The binder covers a mixed surface on PemK, a growth inhibitor from Bacteroidota. Hydrophobic side chains from the target's strands and helices form the middle of this surface, with an acidic helix at one edge and the end of the chain at another. The binder is a helical minibinder of 64 residues. All structures and binding effects described here are model predictions, so experiments could show something different.

Target sequence, possibly one domain of the protein: MHPRQQSLLHLPISQRDIVEVPFNLPQGVMNHPAIVLSVTEAIEQEEAFIAVMLTTDDTEDQYSFEIRKGMLNKDMPKKCQARLHLISFFKASQIIPNSNLNYQIRHDRFKDLIKRINQVTFGIE

Starting binder: MKKSSYYERLFNASGNKDEIKKKFEDFLKKNKERQSKYFLGQNKDYSKKQIFYIFLELYFLEKE

Structure prediction before any mutation:
Amino acid sequence: MHPRQQSLLHLPISQRDIVEVPFNLPQGVMNHPAIVLSVTEAIEQEEAFIAVMLTTDDTEDQYSFEIRKGMLNKDMPKKCQARLHLISFFKASQIIPNSNLNYQIRHDRFKDLIKRINQVTFGIE
Amino acid sequence: MKKSSYYERLFNASGNKDEIKKKFEDFLKKNKERQSKYFLGQNKDYSKKQIFYIFLELYFLEKE
């Protein structure tokens, strides 16, 4: 009986995937879908990744990145946004079981997302 | 067995370490001035090194 042999790669994750993870927010730990930002090499070597939180909250501010129809490989059932300031590390083991529903943001929109995170959150360029 | 982390190797292989460090320190100063308790969502639990690793990965994702 070796659960570790099924390893973190049994539920393969890649950059741009959407997975559900527990965010440690001021009001407590809350599960949210999140877009995986890390490259495969980082994920494999660290068994961990960086992700940005998604929410159905409709607050519009400088940290909003709306997820519109056509941005994902398939549309999500509810309108949502990425919260560009809510970025965290996660161990691959923290992915909520059965939460990888094969949603993935398209590459060109991912580039837009990265540019916006750097502009508004980190003040680069 | 323990090797340097992916992030340490990424930084050490870069040709612009001083620029990266300066931009990170500028971010930290600006982040304090913004005084958002929720900037990065979990900042209160992260070490400066962990925040630097997040910064590094995002920096290089754009520099492609």

At the start, the binder's first helix lies against target Glu41 to Glu46, its second and third approach target His85, Ile87 and Phe122, and its fourth runs across target Leu37, Ile50, Phe89 and Ile114. Each round mutates the best design so far and is compared with it.

Round 1 tries F55D+E62S, and the variant is predicted to bind much more weakly. Binder Phe55 originally rests on target Phe122 and Ile124, while Glu62 lies against target Lys115 and hydrogen-bonds to Asn118. The variant cannot be placed reliably. A charge facing hydrophobic residues is a plausible cause, though the short serine may also contribute.

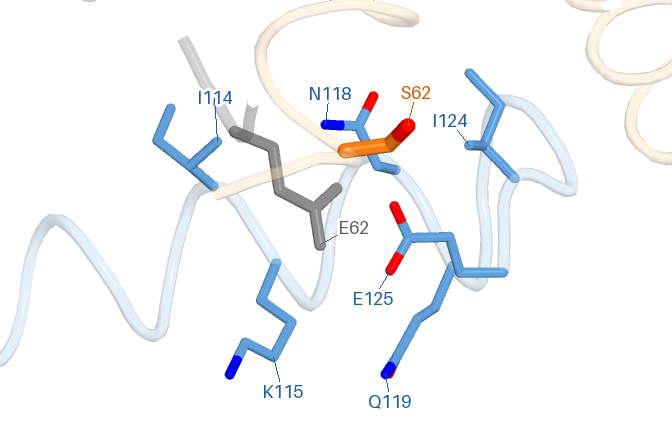
E62S, overlaid on the earlier pose near target Lys115, Asn118 and Glu125, with the old side chain gray, the new one orange and target residues blue. Throughout, dashed lines are the polar contacts of just the one model drawn; only those that persist from model to model count as bonds in the text.

With Y7N+L58N in round 2, predicted affinity decreases. Binder Asn7 gives up the tyrosine's packing on target Glu46 and Phe89. In the fourth helix, Asn58 keeps target Phe122 and a backbone hydrogen bond to Asn118, but loses Leu37, Ile114 and Ile117. A polar amide probably suits this oily patch poorly.

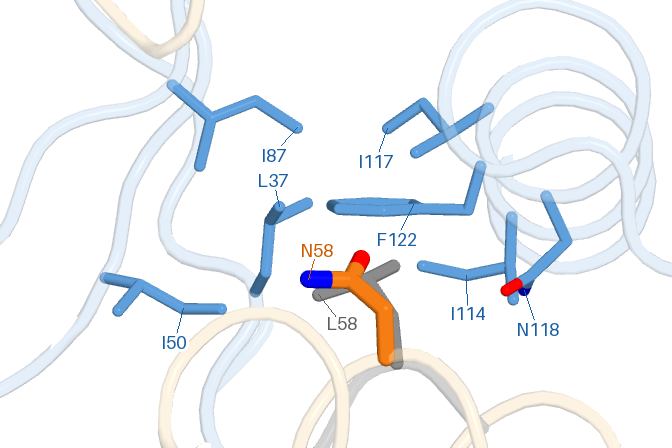
L58N among target Leu37, Ile114, Ile117 and Phe122.

Round 3 combines Y7N+E57Q and is expected to give a weaker binder. Asn7 only grazes target Glu46. Binder Gln57 still hydrogen-bonds to target Ser38, but lacks the glutamate's packing on Ser38 and Ile50 and its bond to the Val39 backbone. Even a similar shape can change a hydrogen-bond pattern.

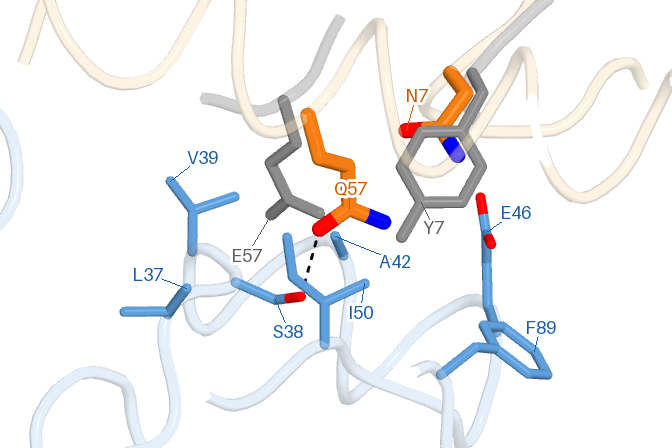
E57Q and Y7N with target Ser38, Val39, Glu46 and Phe89.

Q50F+E62Q, in round 4, is predicted to bind more weakly. Binder Gln50 hardly reaches target Phe89, and phenylalanine finds no lasting partner. Gln62 keeps the bond to target Asn118 and trades Lys115 for Ile124. Removing the negative charge near target Glu125 is not enough here, perhaps because binder Leu40, Glu57 and Leu58 also lose contacts.

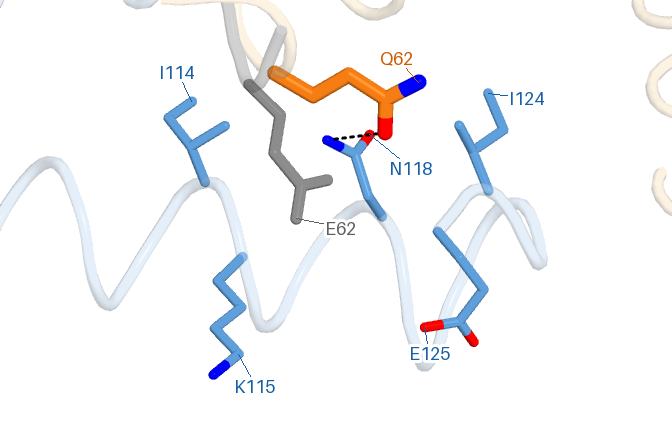
E62Q beside target Lys115, Asn118, Ile124 and Glu125.

In round 5, Y6R+Y46F brings a large decrease in predicted affinity. Binder Tyr6 normally lies across target Glu41, Ala42, Gln45 and Glu46, and the loop residue Tyr46 hydrogen-bonds to the backbone of target Phe89. No dependable pose emerges. Arginine might seem suited to an acidic helix, but the lost ring at position 6, the lost hydroxyl at 46, or both may matter more.

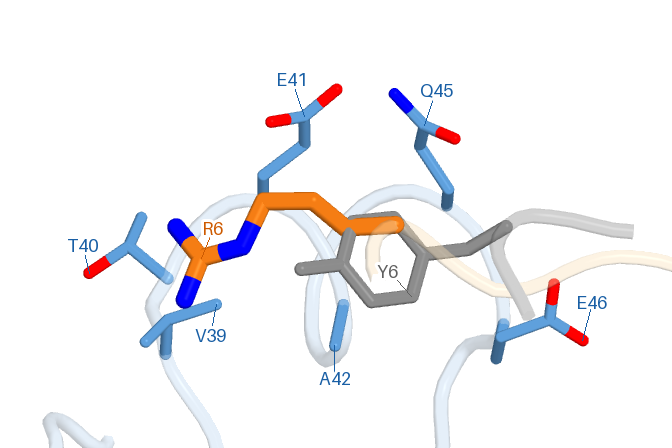
Y6R, overlaid on the earlier pose, with target Glu41, Ala42, Gln45 and Glu46.

Round 6 introduces Y53F+E62K, which is expected to be a weaker binder. Without its hydroxyl, binder residue 53 no longer stays against target Phe89. Lys62 reaches the backbone of target Glu125 but leaves Lys115 and Asn118. Binder Tyr7 also slips off Phe89, so the new bond appears to come at a cost.

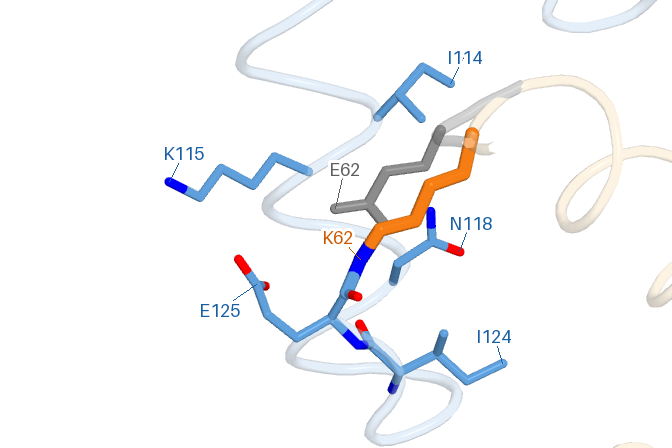
E62K near target Lys115, Asn118 and Glu125.

Predicted affinity decreases sharply with Y7N+F27I in round 7. Asn7 again has no stable contact, while Ile27 in the binder's second helix meets target Phe122 as the phenylalanine does. Binder Phe55 loses target Ile124, and Glu57 its bond to Val39. These changes do not clearly explain so large a drop.

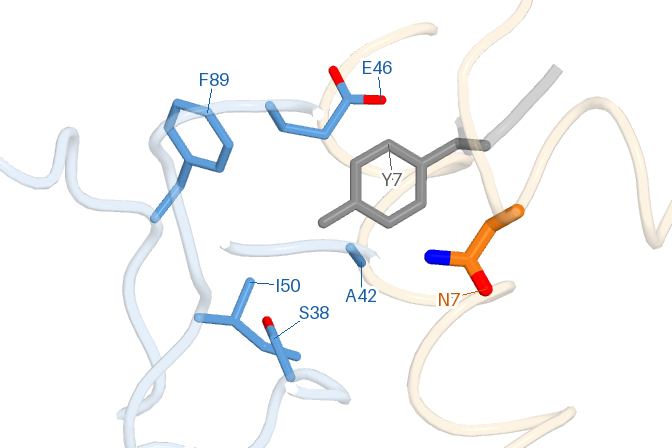
Y7N with target Ala42, Glu46 and Phe89.

Round 8 makes E57I+L61F, and this variant is predicted to bind far more weakly. Isoleucine cannot form binder Glu57's side-chain hydrogen bonds to target Ser38 and Val39, and phenylalanine may crowd the spot where Leu61 meets target Leu37 and Ile114. With no trustworthy pose, both explanations remain inferences.

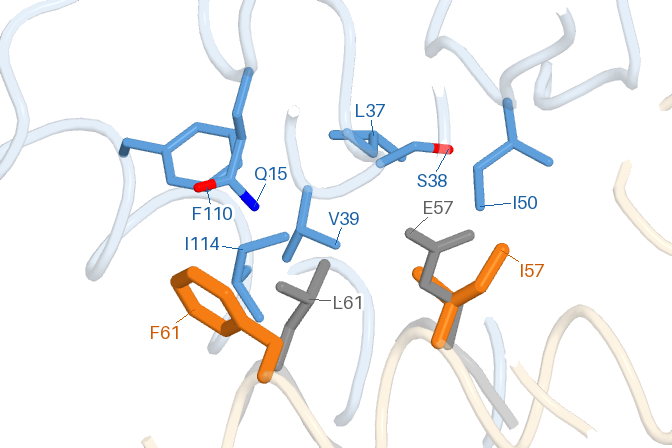
E57I and L61F with target Leu37, Ser38, Val39 and Ile114.

G41T+L61M follows in round 9 and is expected to be a much weaker binder. Gly41, in the binder's third helix, only brushes the target around His85, and threonine makes no steady contact. Met61 retains target Leu37 and Ile114 and adds Ser38, but binder Leu58 loses Leu37 and Ile114. The longer side chain may displace its neighbor, or the branched threonine may disturb its helix.

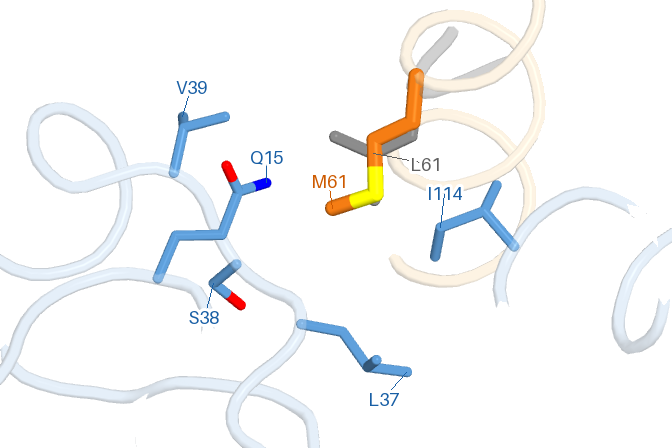
L61M against target Leu37, Ser38 and Ile114.

For Y6I+Y7E in round 10, predicted affinity decreases greatly. Both first-helix tyrosines, which cover the target's acidic helix and reach Phe89, are gone, and the binder's position becomes uncertain. The new glutamate could also be repelled by target Glu46.

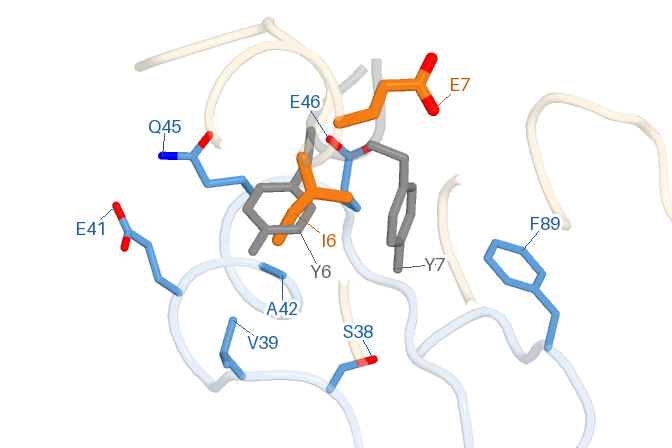
Y6I and Y7E facing target Glu41, Gln45, Glu46 and Phe89.

Round 11 tests Y7L+E62R, and predicted affinity stays about the same. Binder Leu7 makes no lasting contact, and Tyr6 loses much of its packing. Arg62 lies on target Asn118 and Ile124, while binder Lys23 and Phe27 gain target Ile124 and Thr121. Gains at one edge may offset losses at the other. The starting design remains the best so far.

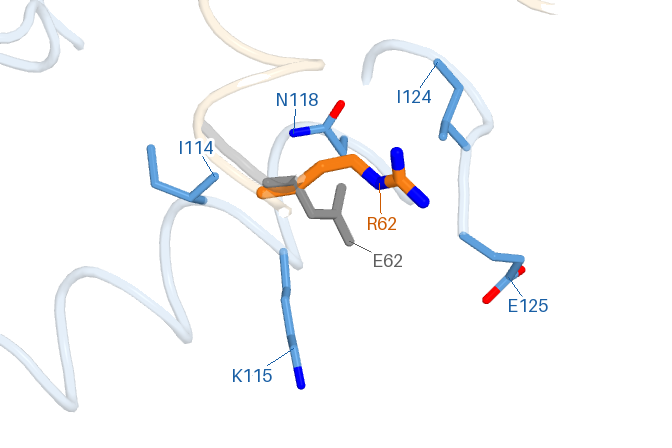
E62R next to target Asn118, Ile124 and Glu125.

With K23A+L58V, the round 12 variant is predicted to bind more tightly. Binder Lys23 has no steady partner, and alanine just grazes target Ile124. Val58 keeps target Ile117, Phe122 and the backbone bond to Asn118, but lets go of Leu37 and Ile114. Binder Phe27 gains target Thr121, and Ile54 gains Ile87. Unlike asparagine, valine keeps position 58 hydrophobic, and the smaller side chains may let the helices settle better. Neither mutation is tested alone, and both are carried forward.

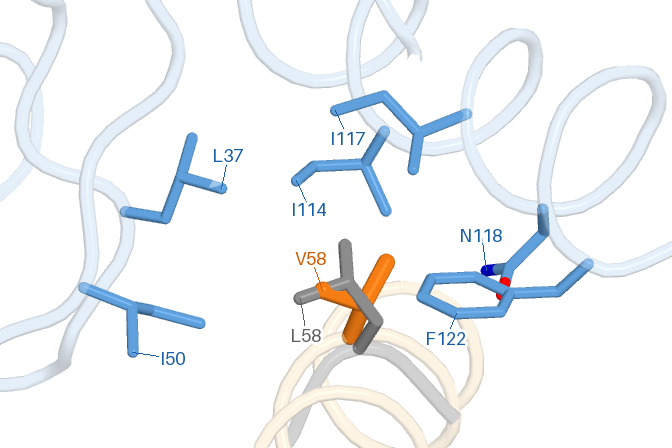
L58V among target Leu37, Ile114, Ile117 and Phe122.

Round 13 adds G41A+I54L, with essentially no change in predicted affinity. Binder Ala41 touches target Pro26, and Leu54 adds target Phe122 to the isoleucine's partners Ile50, Ile87 and Phe89. However, binder Phe39 loses target Tyr63 and Thr121, and Leu40 loses its backbone bond to His85, which may cancel the gain. The round 12 design stays.

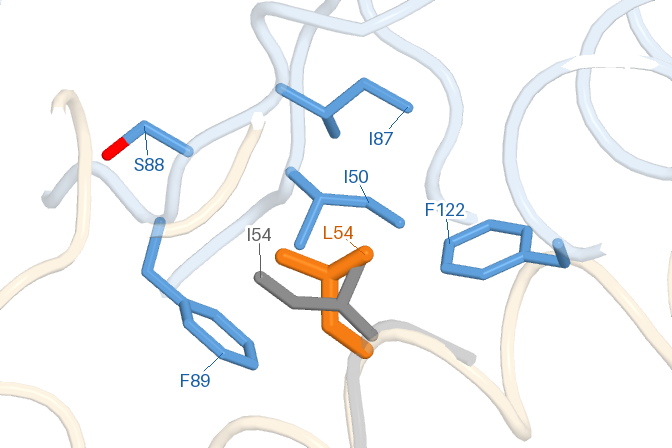
I54L with target Ile50, Ile87, Phe89 and Phe122.

G41A+E62L, in round 14, is expected to be a stronger binder. Ala41 has no steady contact this time. Leu62 gives up the hydrogen bond to target Asn118 and instead packs against Ile114, Lys115, Asn118 and Ile124. In the binder's third helix, Tyr38 takes over target Tyr63 and His85 as Phe39 moves to Ile87. Leucine plausibly fits the nonpolar surface around position 62 better than the polar residues tried, though alanine may share the credit. Both mutations join the best design so far.

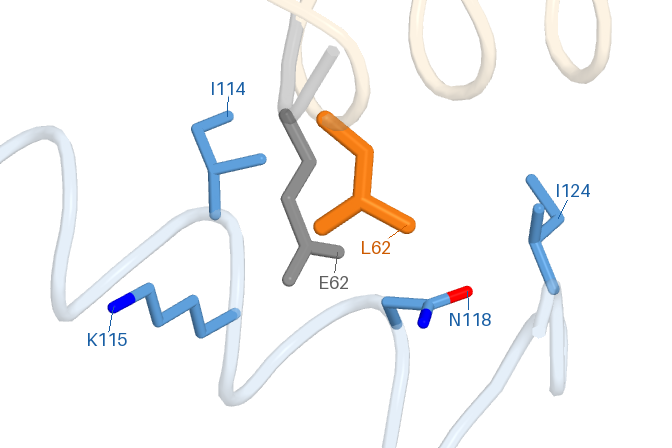
E62L against target Ile114, Lys115, Asn118 and Ile124.

In round 15, R34D+F39K is predicted to bind more weakly. Binder Arg34, which bonds to the target backbone in the starting design, has no steady contact by now, and neither does aspartate. Lys39 abandons the phenylalanine's packing on target Ile87, Thr121 and Phe122, and binder Tyr38 shifts toward the vacated spot. A charged side chain is probably a poor substitute on this largely nonpolar surface.

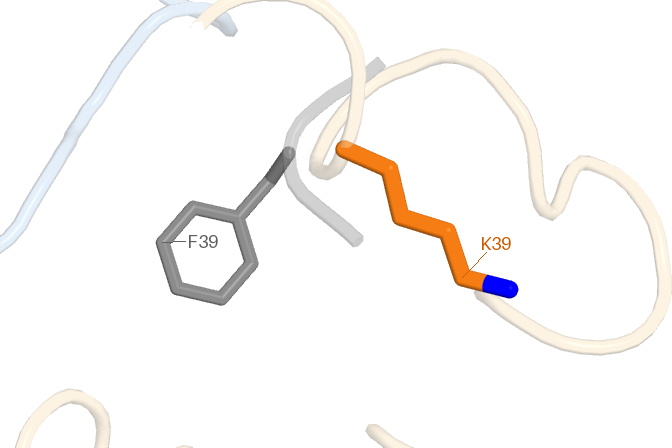
F39K, with the old binder overlaid on the new pose and no target residue near enough to draw.

Round 16 tries R34I+Y59F, and predicted affinity decreases. Binder residue 34 stays out of contact, and Phe59 rests on target Ile124 just as tyrosine does. Binder Gln42 loses target Leu86, but the contacts offer little explanation.

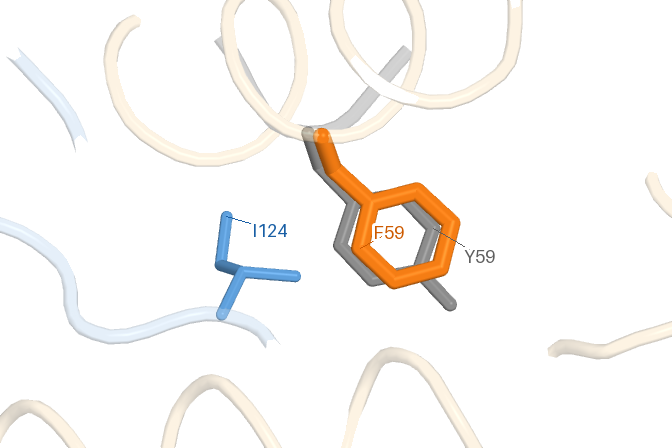
Y59F beside target Ile124.

The best design overall comes from round 14 and carries K23A+G41A+L58V+E62L. It is predicted to bind much more tightly than the starting design, with a confidently modelled interface.

Its sequence: MKKSSYYERLFNASGNKDEIKKAFEDFLKKNKERQSKYFLAQNKDYSKKQIFYIFLEVYFLLKE

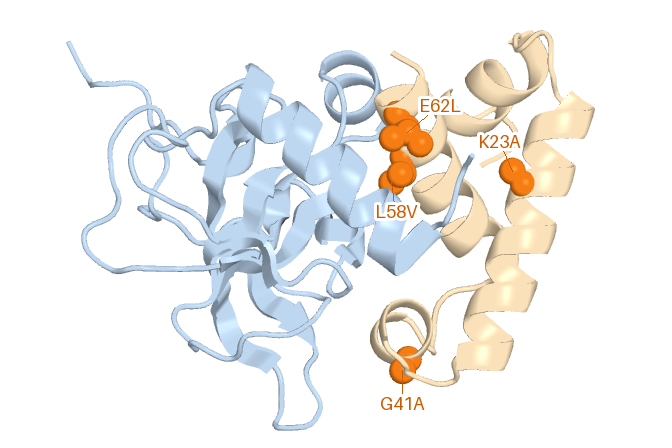
The final complex, with the target pale blue, the binder pale orange and the side chains that differ from the start as orange spheres.

The predictions favor a binder that covers the target's hydrophobic middle with well-fitted nonpolar side chains. Binder Phe27, Phe39, Ile54, Phe55 and Val58 surround target Phe122, while Leu61 and Leu62 cover target Leu37, Ile114 and Ile124. Small residues at binder positions 23 and 41 accompany this packing, although their separate effects are unknown.

At the edges, the predictions favor tyrosines at binder positions 6 and 7 against the acidic helix and at 46 and 53 beside target Phe89, with Glu57 hydrogen-bonding to target Ser38. Variants to avoid include those with polar or charged residues at binder positions 39, 55 or 58, asparagine or glutamate at 7, or a side chain longer or bulkier than leucine at 61. Because every mutation is tested with a partner, these preferences are inferred from pairs.